The target is a transposon-transfer assisting family protein from unclassified Blautia.

Target sequence: MKLTVEEMILMKSFDHSKRSTAVASIAAEVTSMTDPELKKMCMDLKEKIAAMPDSEFTAIDFTVYDEDLVNAG

Starting minibinder: SKIVKIAKRLLRYIPGVKRFPGHLFKAIYEFLKSAVESGKLTKEELKEIIESFKKEIDNFPDNLKGSVKRFIKKLEKILEQ

A model of the two together, with the target as the first chain:
Amino acid sequence: MKLTVEEMILMKSFDHSKRSTAVASIAAEVTSMTDPELKKMCMDLKEKIAAMPDSEFTAIDFTVYDEDLVNAG
Amino acid sequence: SKIVKIAKRLLRYIPGVKRFPGHLFKAIYEFLKSAVESGKLTKEELKEIIESFKKEIDNFPDNLKGSVKRFIKKLEKILEQ
């Protein structure tokens, strides 16, 4: 399961040391969010993270999301 | 262009983040700095992003306007390097 660039950047703003901690941190912030677009994006992100194995989460390198941008030029 | 669209969208989300808006400011800064350093974002494109952010300052809650201004100044320093 792949994260979008926006999802990668949002994850860097949460505690992403472990999958369980990331899910909890997103859930805590979502309860106070007032922006419906951001809230939906963060809820969708939480579901993606909760659905993946810990090994898949640990393999994500949040410092290389620039490589997910298509280098077409 | 894709990076420009992403940056503009994420900035507009800052007022919706109640607990840690500073963390999102930092994440956006690191994203843009990395994009310039890797050559995926030109300095001209970064200038466009900065001007767009300046136009958004008045739309921010008063308690965040100082933070947005400081964030913009950090981005402007990237142009100087």
């Amino acid at each position: 399961m792949k994260l979008t660039v926006e999802e990668m950047i949002l994850m860097k703003s949460f505690d992403h040391s472990k999958r369980s901690t990331a899910v909890a941190s997103i859930a805590a912030e979502v309860t106070s969010m007032t922006d419906p677009e951001l809230k939906k994006m963060c809820m969708d992100l939480k579901e993606k993270i909760a659905a993946m194995p810990d090994s898949e989460f640990t393999a994500i390198d949040f410092t290389v999301y620039d490589e997910d941008l298509v280098n077409a030029g | 262009s894709k990076i420009v669209k992403i940056a503009k969208r994420l900035l507009r989300y800052i007022p919706g983040v109640k607990r840690f808006p500073g963390h999102l400011f930092k994440a956006i800064y690191e994203f843009l700095k990395s994009a310039v350093e890797s050559g995926k974002l030109t300095k001209e494109e970064l200038k466009e992003i900065i001007e767009s952010f300046k136009k958004e300052i008045d739309n921010f809650p008063d308690n965040l306007k100082g933070s947005v201004k400081r964030f913009i100044k950090k981005l402007e320093k990237i142009l100087e390097q």

All structures and binding effects described here are predicted by computer, not measured.

Trial 1 makes the binder replacements Y13F and G16S, and the modelled interaction gets stronger. Phe13 keeps tyrosine's contacts with target Leu38 and Met41 and adds Asp35 and Glu37. Where glycine only grazed the target, Ser16 hydrogen-bonds to the backbone of its loop residues Thr34 and Asp35. Binder Arg9 and Arg12 gain salt bridges nearby, while Phe20 loses its contacts. Either replacement could be responsible, and both enter the reference, the best design so far, on which each trial builds.

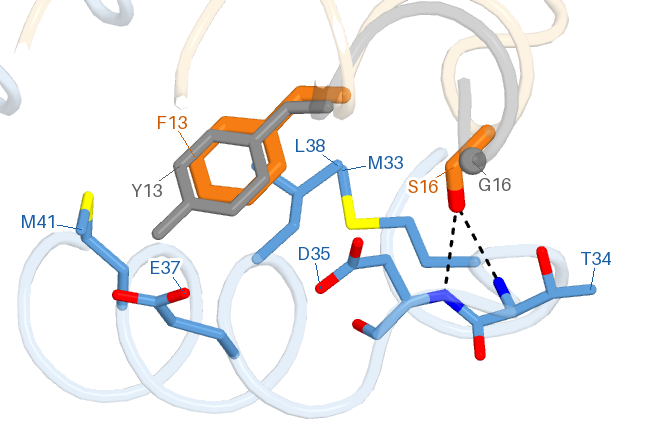
Y13F and G16S beside target Thr34, Asp35, Leu38 and Met41, with old side chains gray, new ones orange and target residues blue. In every panel, a dashed line is a polar contact in that particular model; the text counts only contacts that most of the models share.

Trial 2, A27S with E80K, leaves the modelled interaction about the same. In the binder's second helix, Ser27 still rests on target Ile9 and adds a hydrogen bond to its backbone, perhaps only repaying the cost of burying a hydroxyl. Binder position 80 has no lasting contact either way. The reference stands.

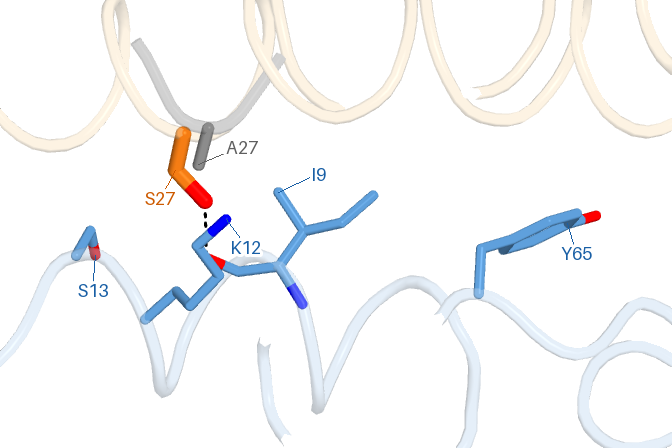
A27S near target Ile9, Lys12 and Ser13.

In trial 3, R9H and V17H weaken the modelled interaction. Binder His9 touches target Met41, but offers Glu6 and Glu37 hydrogen bonds where arginine made salt bridges. Binder His17 settles against target Met33, and the salt bridges from binder Arg12 disappear. A short, mostly neutral histidine probably serves this acidic patch less well. Neither replacement is kept.

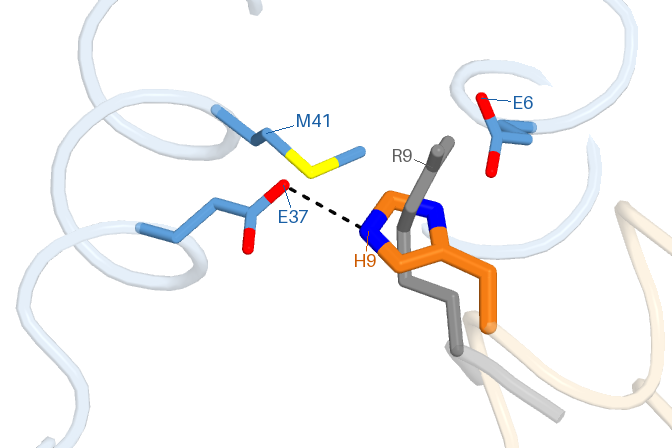
R9H with target Glu6, Glu37 and Met41.

Trial 4 introduces K2Y and F31W, with no clear change in the modelled interaction. Binder Trp31 covers the same target residues as phenylalanine, Val5, Ile9 and Tyr65, so the larger ring seems to fit without adding anything. Binder Tyr2 only brushes target Glu6. The reference is unchanged.

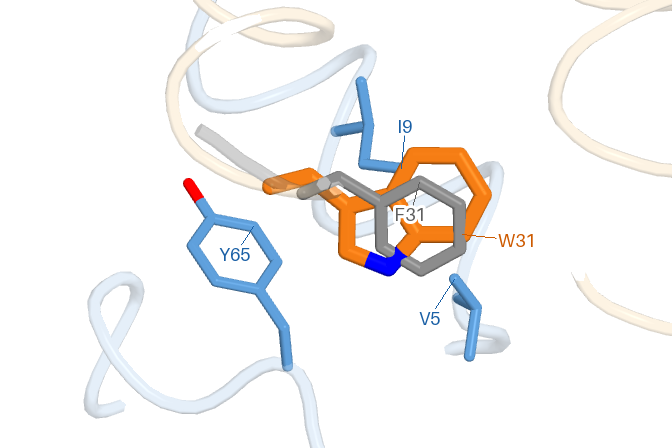
F31W against target Val5, Ile9 and Tyr65.

With R12Q and S16K in trial 5, the modelled interaction gets weaker, and the pair is dropped. Binder Gln12 gives up arginine's salt bridges to target Asp35 and Glu37. Binder Lys16 forms its own with Asp35, but loses serine's hydrogen bonds to the target backbone. Relocating the positive charge apparently does not cover these losses.

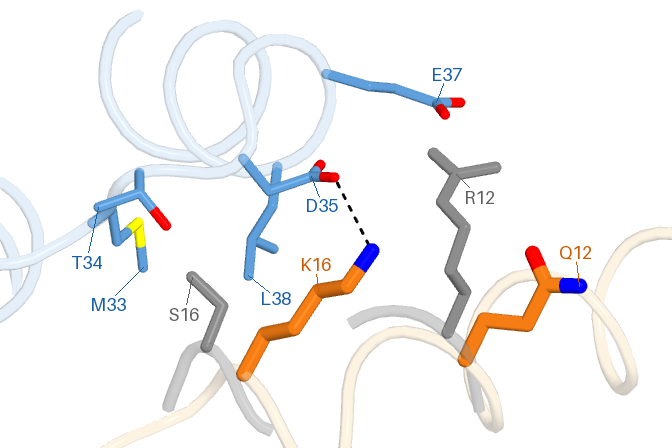
R12Q and S16K near target Thr34, Asp35 and Glu37.

Trial 6 combines R9L and R12K, and the modelled interaction becomes far weaker. In the reference, which stays, these arginines together engage target Glu6, Asp35 and Glu37. The variant cannot be placed reliably on the target, so its contacts are unknown. Plausibly, leucine removes a needed charge, and lysine cannot span neighboring acids as arginine's broad tip does.

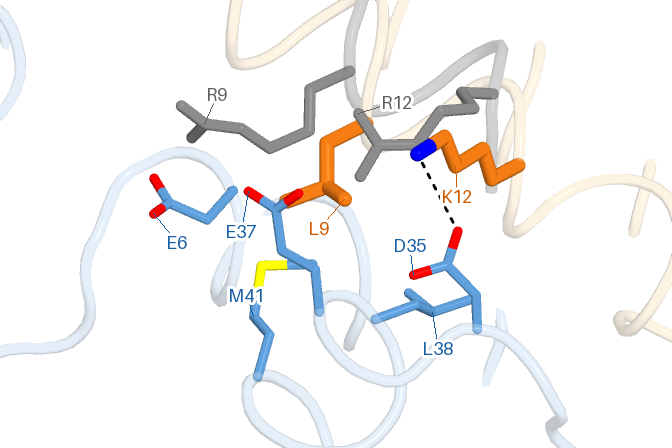
R9L and R12K with target Glu6, Asp35 and Glu37.

After V17L and F20K in trial 7, the modelled interaction is essentially unchanged. In the binder's loop, Leu17 skims the target much as valine did, and position 20 stays unengaged. Elsewhere, new packing against target Leu10 and Ala72 may offset lost hydrogen bonds to Ser13 and Glu29. The pair is not carried forward.

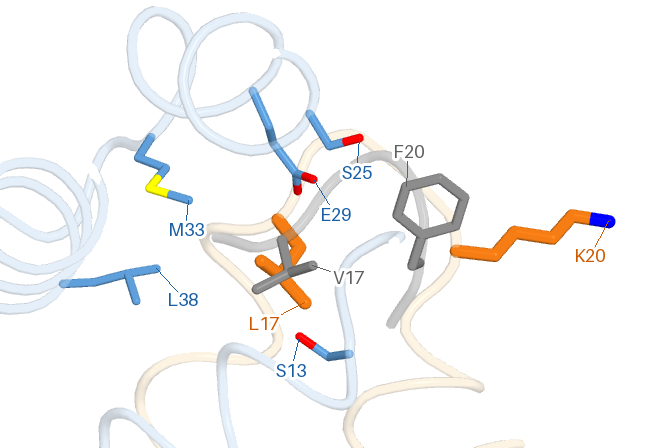
V17L and F20K near target Ser13, Glu29, Met33 and Leu38.

Trial 8 brings F13H and K18A, giving a much weaker modelled interaction. In the reference, binder Phe13 lies against target Leu38 and Met41, while binder Lys18 touches target Ser32 and makes a backbone hydrogen bond with Glu29. No dependable bound structure emerges for the variant, which is set aside. Polar histidine may suit the hydrophobic patch poorly, though K18A could contribute.

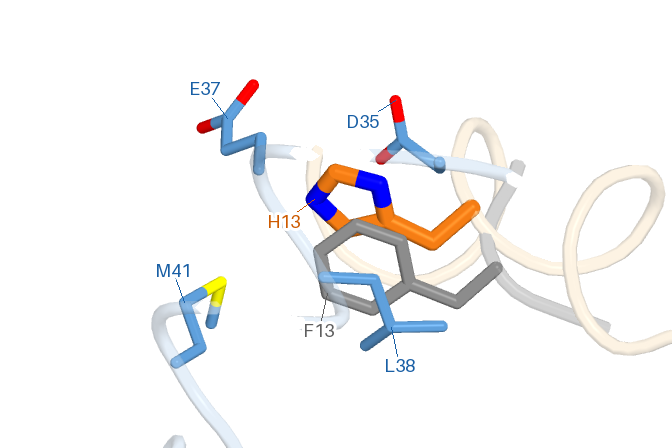
F13H beside target Asp35, Glu37, Leu38 and Met41.

Trial 9 makes A27T and F31M, and the modelled interaction weakens. Binder Thr27 stays on target Ile9, but Met31 abandons the ring's contacts with target Val5, Ile9 and Tyr65 and scarcely reaches Val70. Losing that flat aromatic surface is the likelier cause, even though binder Phe20 regains its contacts. The reference remains.

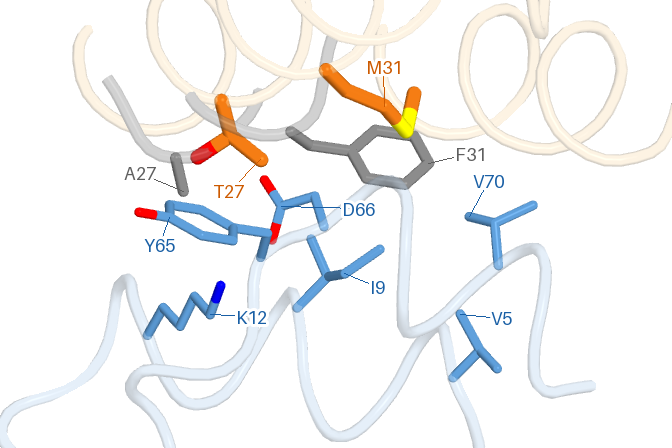
A27T and F31M with target Val5, Ile9, Tyr65 and Val70.

V17N and R19Y, in trial 10, make the modelled interaction weaker and are discarded. Binder Arg19 held target Glu29 through packing, a salt bridge and a backbone hydrogen bond, whereas tyrosine hardly meets it. Binder Asn17 adds a hydrogen bond to that glutamate, but binder Lys18 and His23 lose their hydrogen bonds to the target. The loop seems to benefit from a charged anchor.

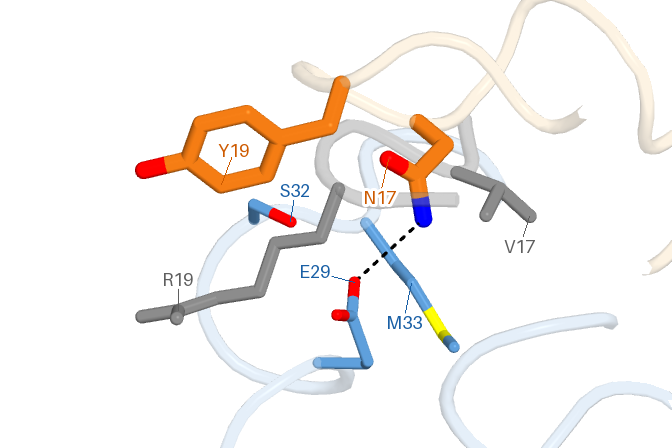
V17N and R19Y near target Glu29, Ser32 and Met33, with the old binder overlaid on the new pose.

Trial 11 pairs R12N with F13H, and the modelled interaction weakens sharply. The variant has no trustworthy placement from which to read contacts. It removes both a charge facing target Asp35 and Glu37 and a nonpolar ring facing Leu38 and Met41, and either loss could matter. The reference stands.

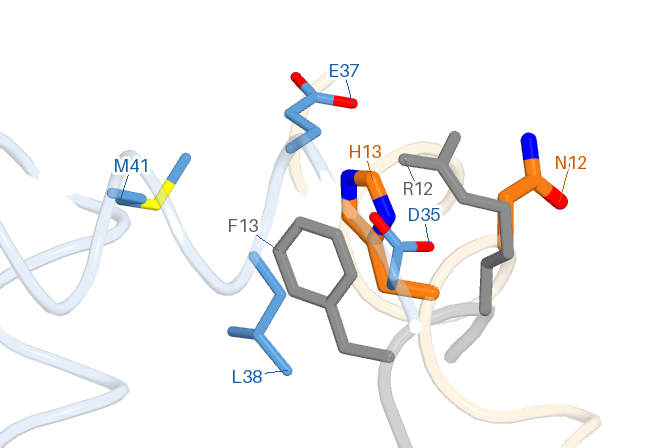
R12N and F13H overlaid on the earlier design's pose, beside target Asp35, Glu37, Leu38 and Met41.

In trial 12, V17M and A35M strengthen the modelled interaction. Binder Met17 reaches target Phe14, and binder Met35 reaches target Tyr65, where valine and alanine made little or no contact. Methionine's long, flexible side chain probably fills gaps beside these rings, though the individual contributions are unresolved. This variant becomes the reference.

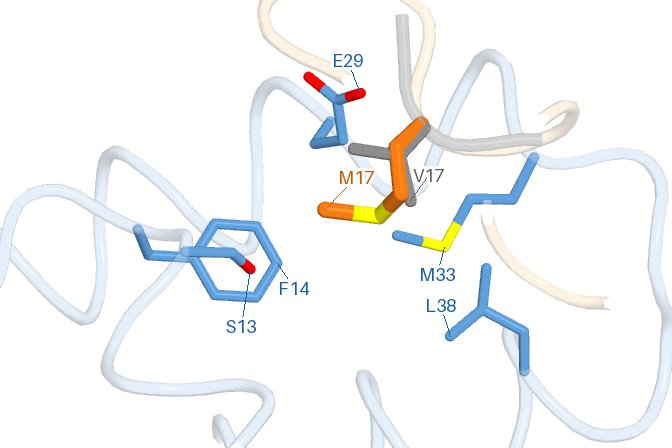
V17M near target Phe14, Glu29, Met33 and Leu38.

Trial 13, L24N with E45Y, yields a weaker modelled interaction and is not retained. Binder position 24 trades packing against target Leu10 for a hydrogen bond to Ser13, and the binder's own Leu10 also parts from target Leu10. Binder Tyr45 picks up target Ala72 and Gly73, but contacts at the chain's end may be worth less than the lost hydrophobic packing.

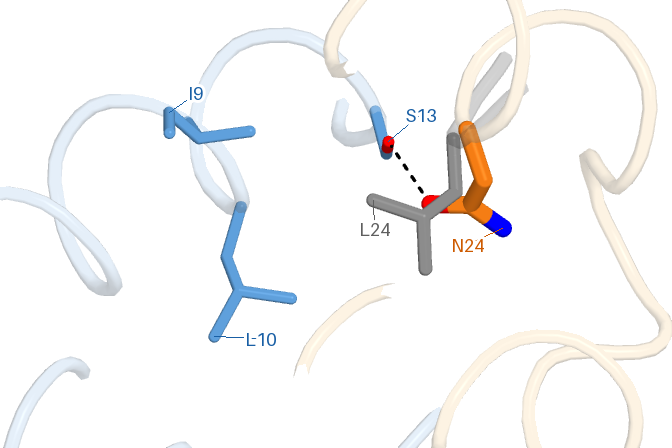
L24N with target Ile9, Leu10 and Ser13.

With S16A and F31L in trial 14, the modelled interaction gets far weaker. Lacking a hydroxyl, binder Ala16 loses the hydrogen bonds to target Thr34 and Asp35. Binder Leu31 keeps target Tyr65 and finds Leu69, but leaves Val5 and Ile9. Both losses may contribute, and the reference is kept.

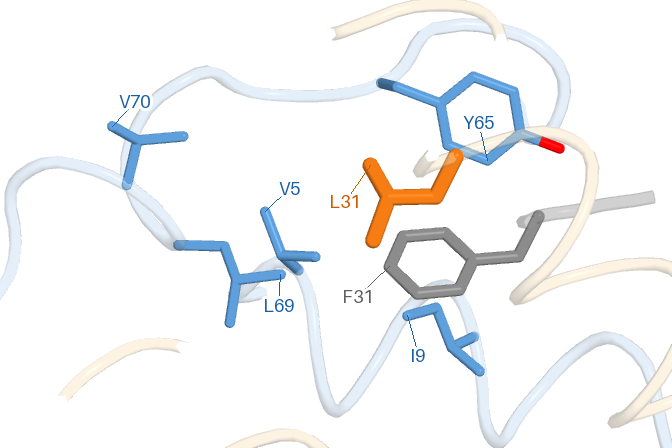
F31L beside target Val5, Ile9, Tyr65 and Leu69.

Trial 15 applies I3V and F13L, greatly weakening the modelled interaction. Binder Leu13 retains only target Leu38, where phenylalanine also covered Asp35, Glu37 and Met41. The shorter binder Val3 nearly loses target Val70. Reduced coverage at position 13 is a likely cause, though it is not isolated. Neither replacement goes forward.

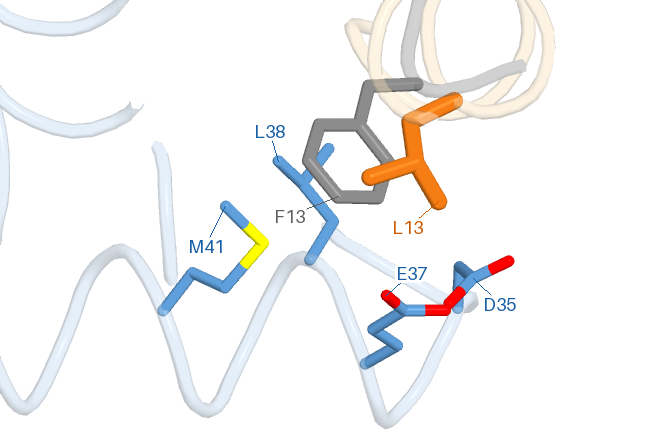
F13L against target Asp35, Glu37, Leu38 and Met41.

Trial 16 makes K2W and K5R, and the modelled interaction grows stronger. Near the start of the binder's first helix, Trp2 lies against target Val5, Glu67 and Val70, whereas lysine met Leu69 and Ala72. Binder Ile6 also gains target Val70. Binder position 5 goes from no stable contact to a glancing one, so the broad indole ring is the likelier contributor. Both replacements join the reference.

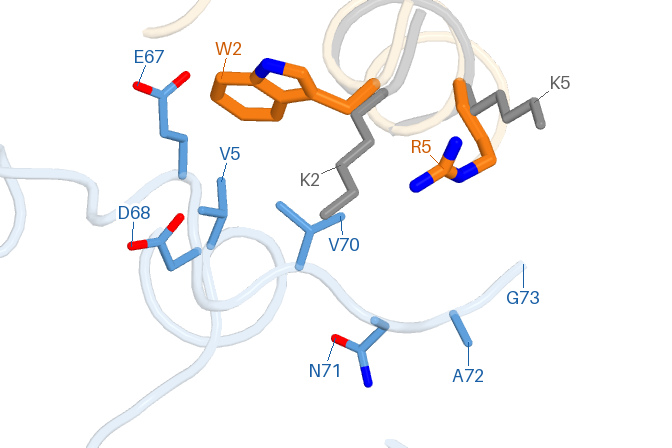
K2W and K5R near target Val5, Glu67, Val70 and Asn71.

The best design overall carries K2W, K5R, Y13F, G16S, V17M and A35M, and its modelled interaction is far stronger than that of the starting design.

Final sequence: SWIVRIAKRLLRFIPSMKRFPGHLFKAIYEFLKSMVESGKLTKEELKEIIESFKKEIDNFPDNLKGSVKRFIKKLEKILEQ

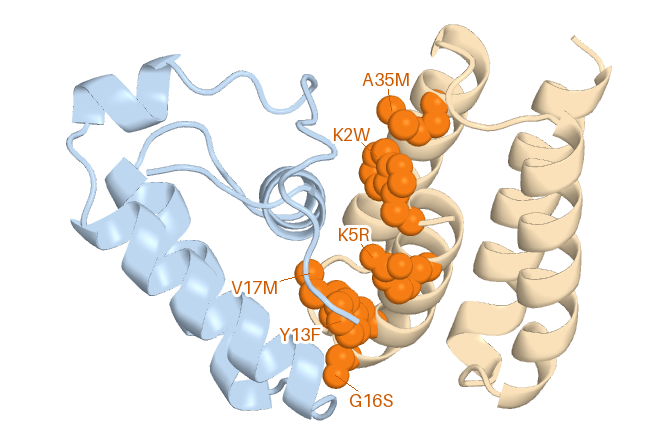
The whole final complex, with the target pale blue, the binder pale orange and side chains that differ from the start as orange spheres.

Because replacements come in pairs, preferences at single positions are inferences. In the binder's first helix, the predictions favor arginines at 9 and 12 for target Glu6, Asp35 and Glu37, phenylalanine at 13 over Leu38 and Met41, and a small hydrogen-bond donor, serine, at 16 for the backbone of Thr34 and Asp35. In the binder's loop they favor arginine at 19 facing target Glu29. In its second helix they favor leucine at 24 against target Leu10, and phenylalanine or tryptophan at 31 over Val5, Ile9 and Tyr65. Large nonpolar side chains extend this surface, as binder Trp2, Met17 and Met35 do.

The predictions disfavor removing those arginines, placing smaller or more polar side chains at binder positions 13, 24 or 31, and losing the hydroxyl at 16. A new hydrogen bond is not expected to make up for a lost salt bridge or lost hydrophobic packing here.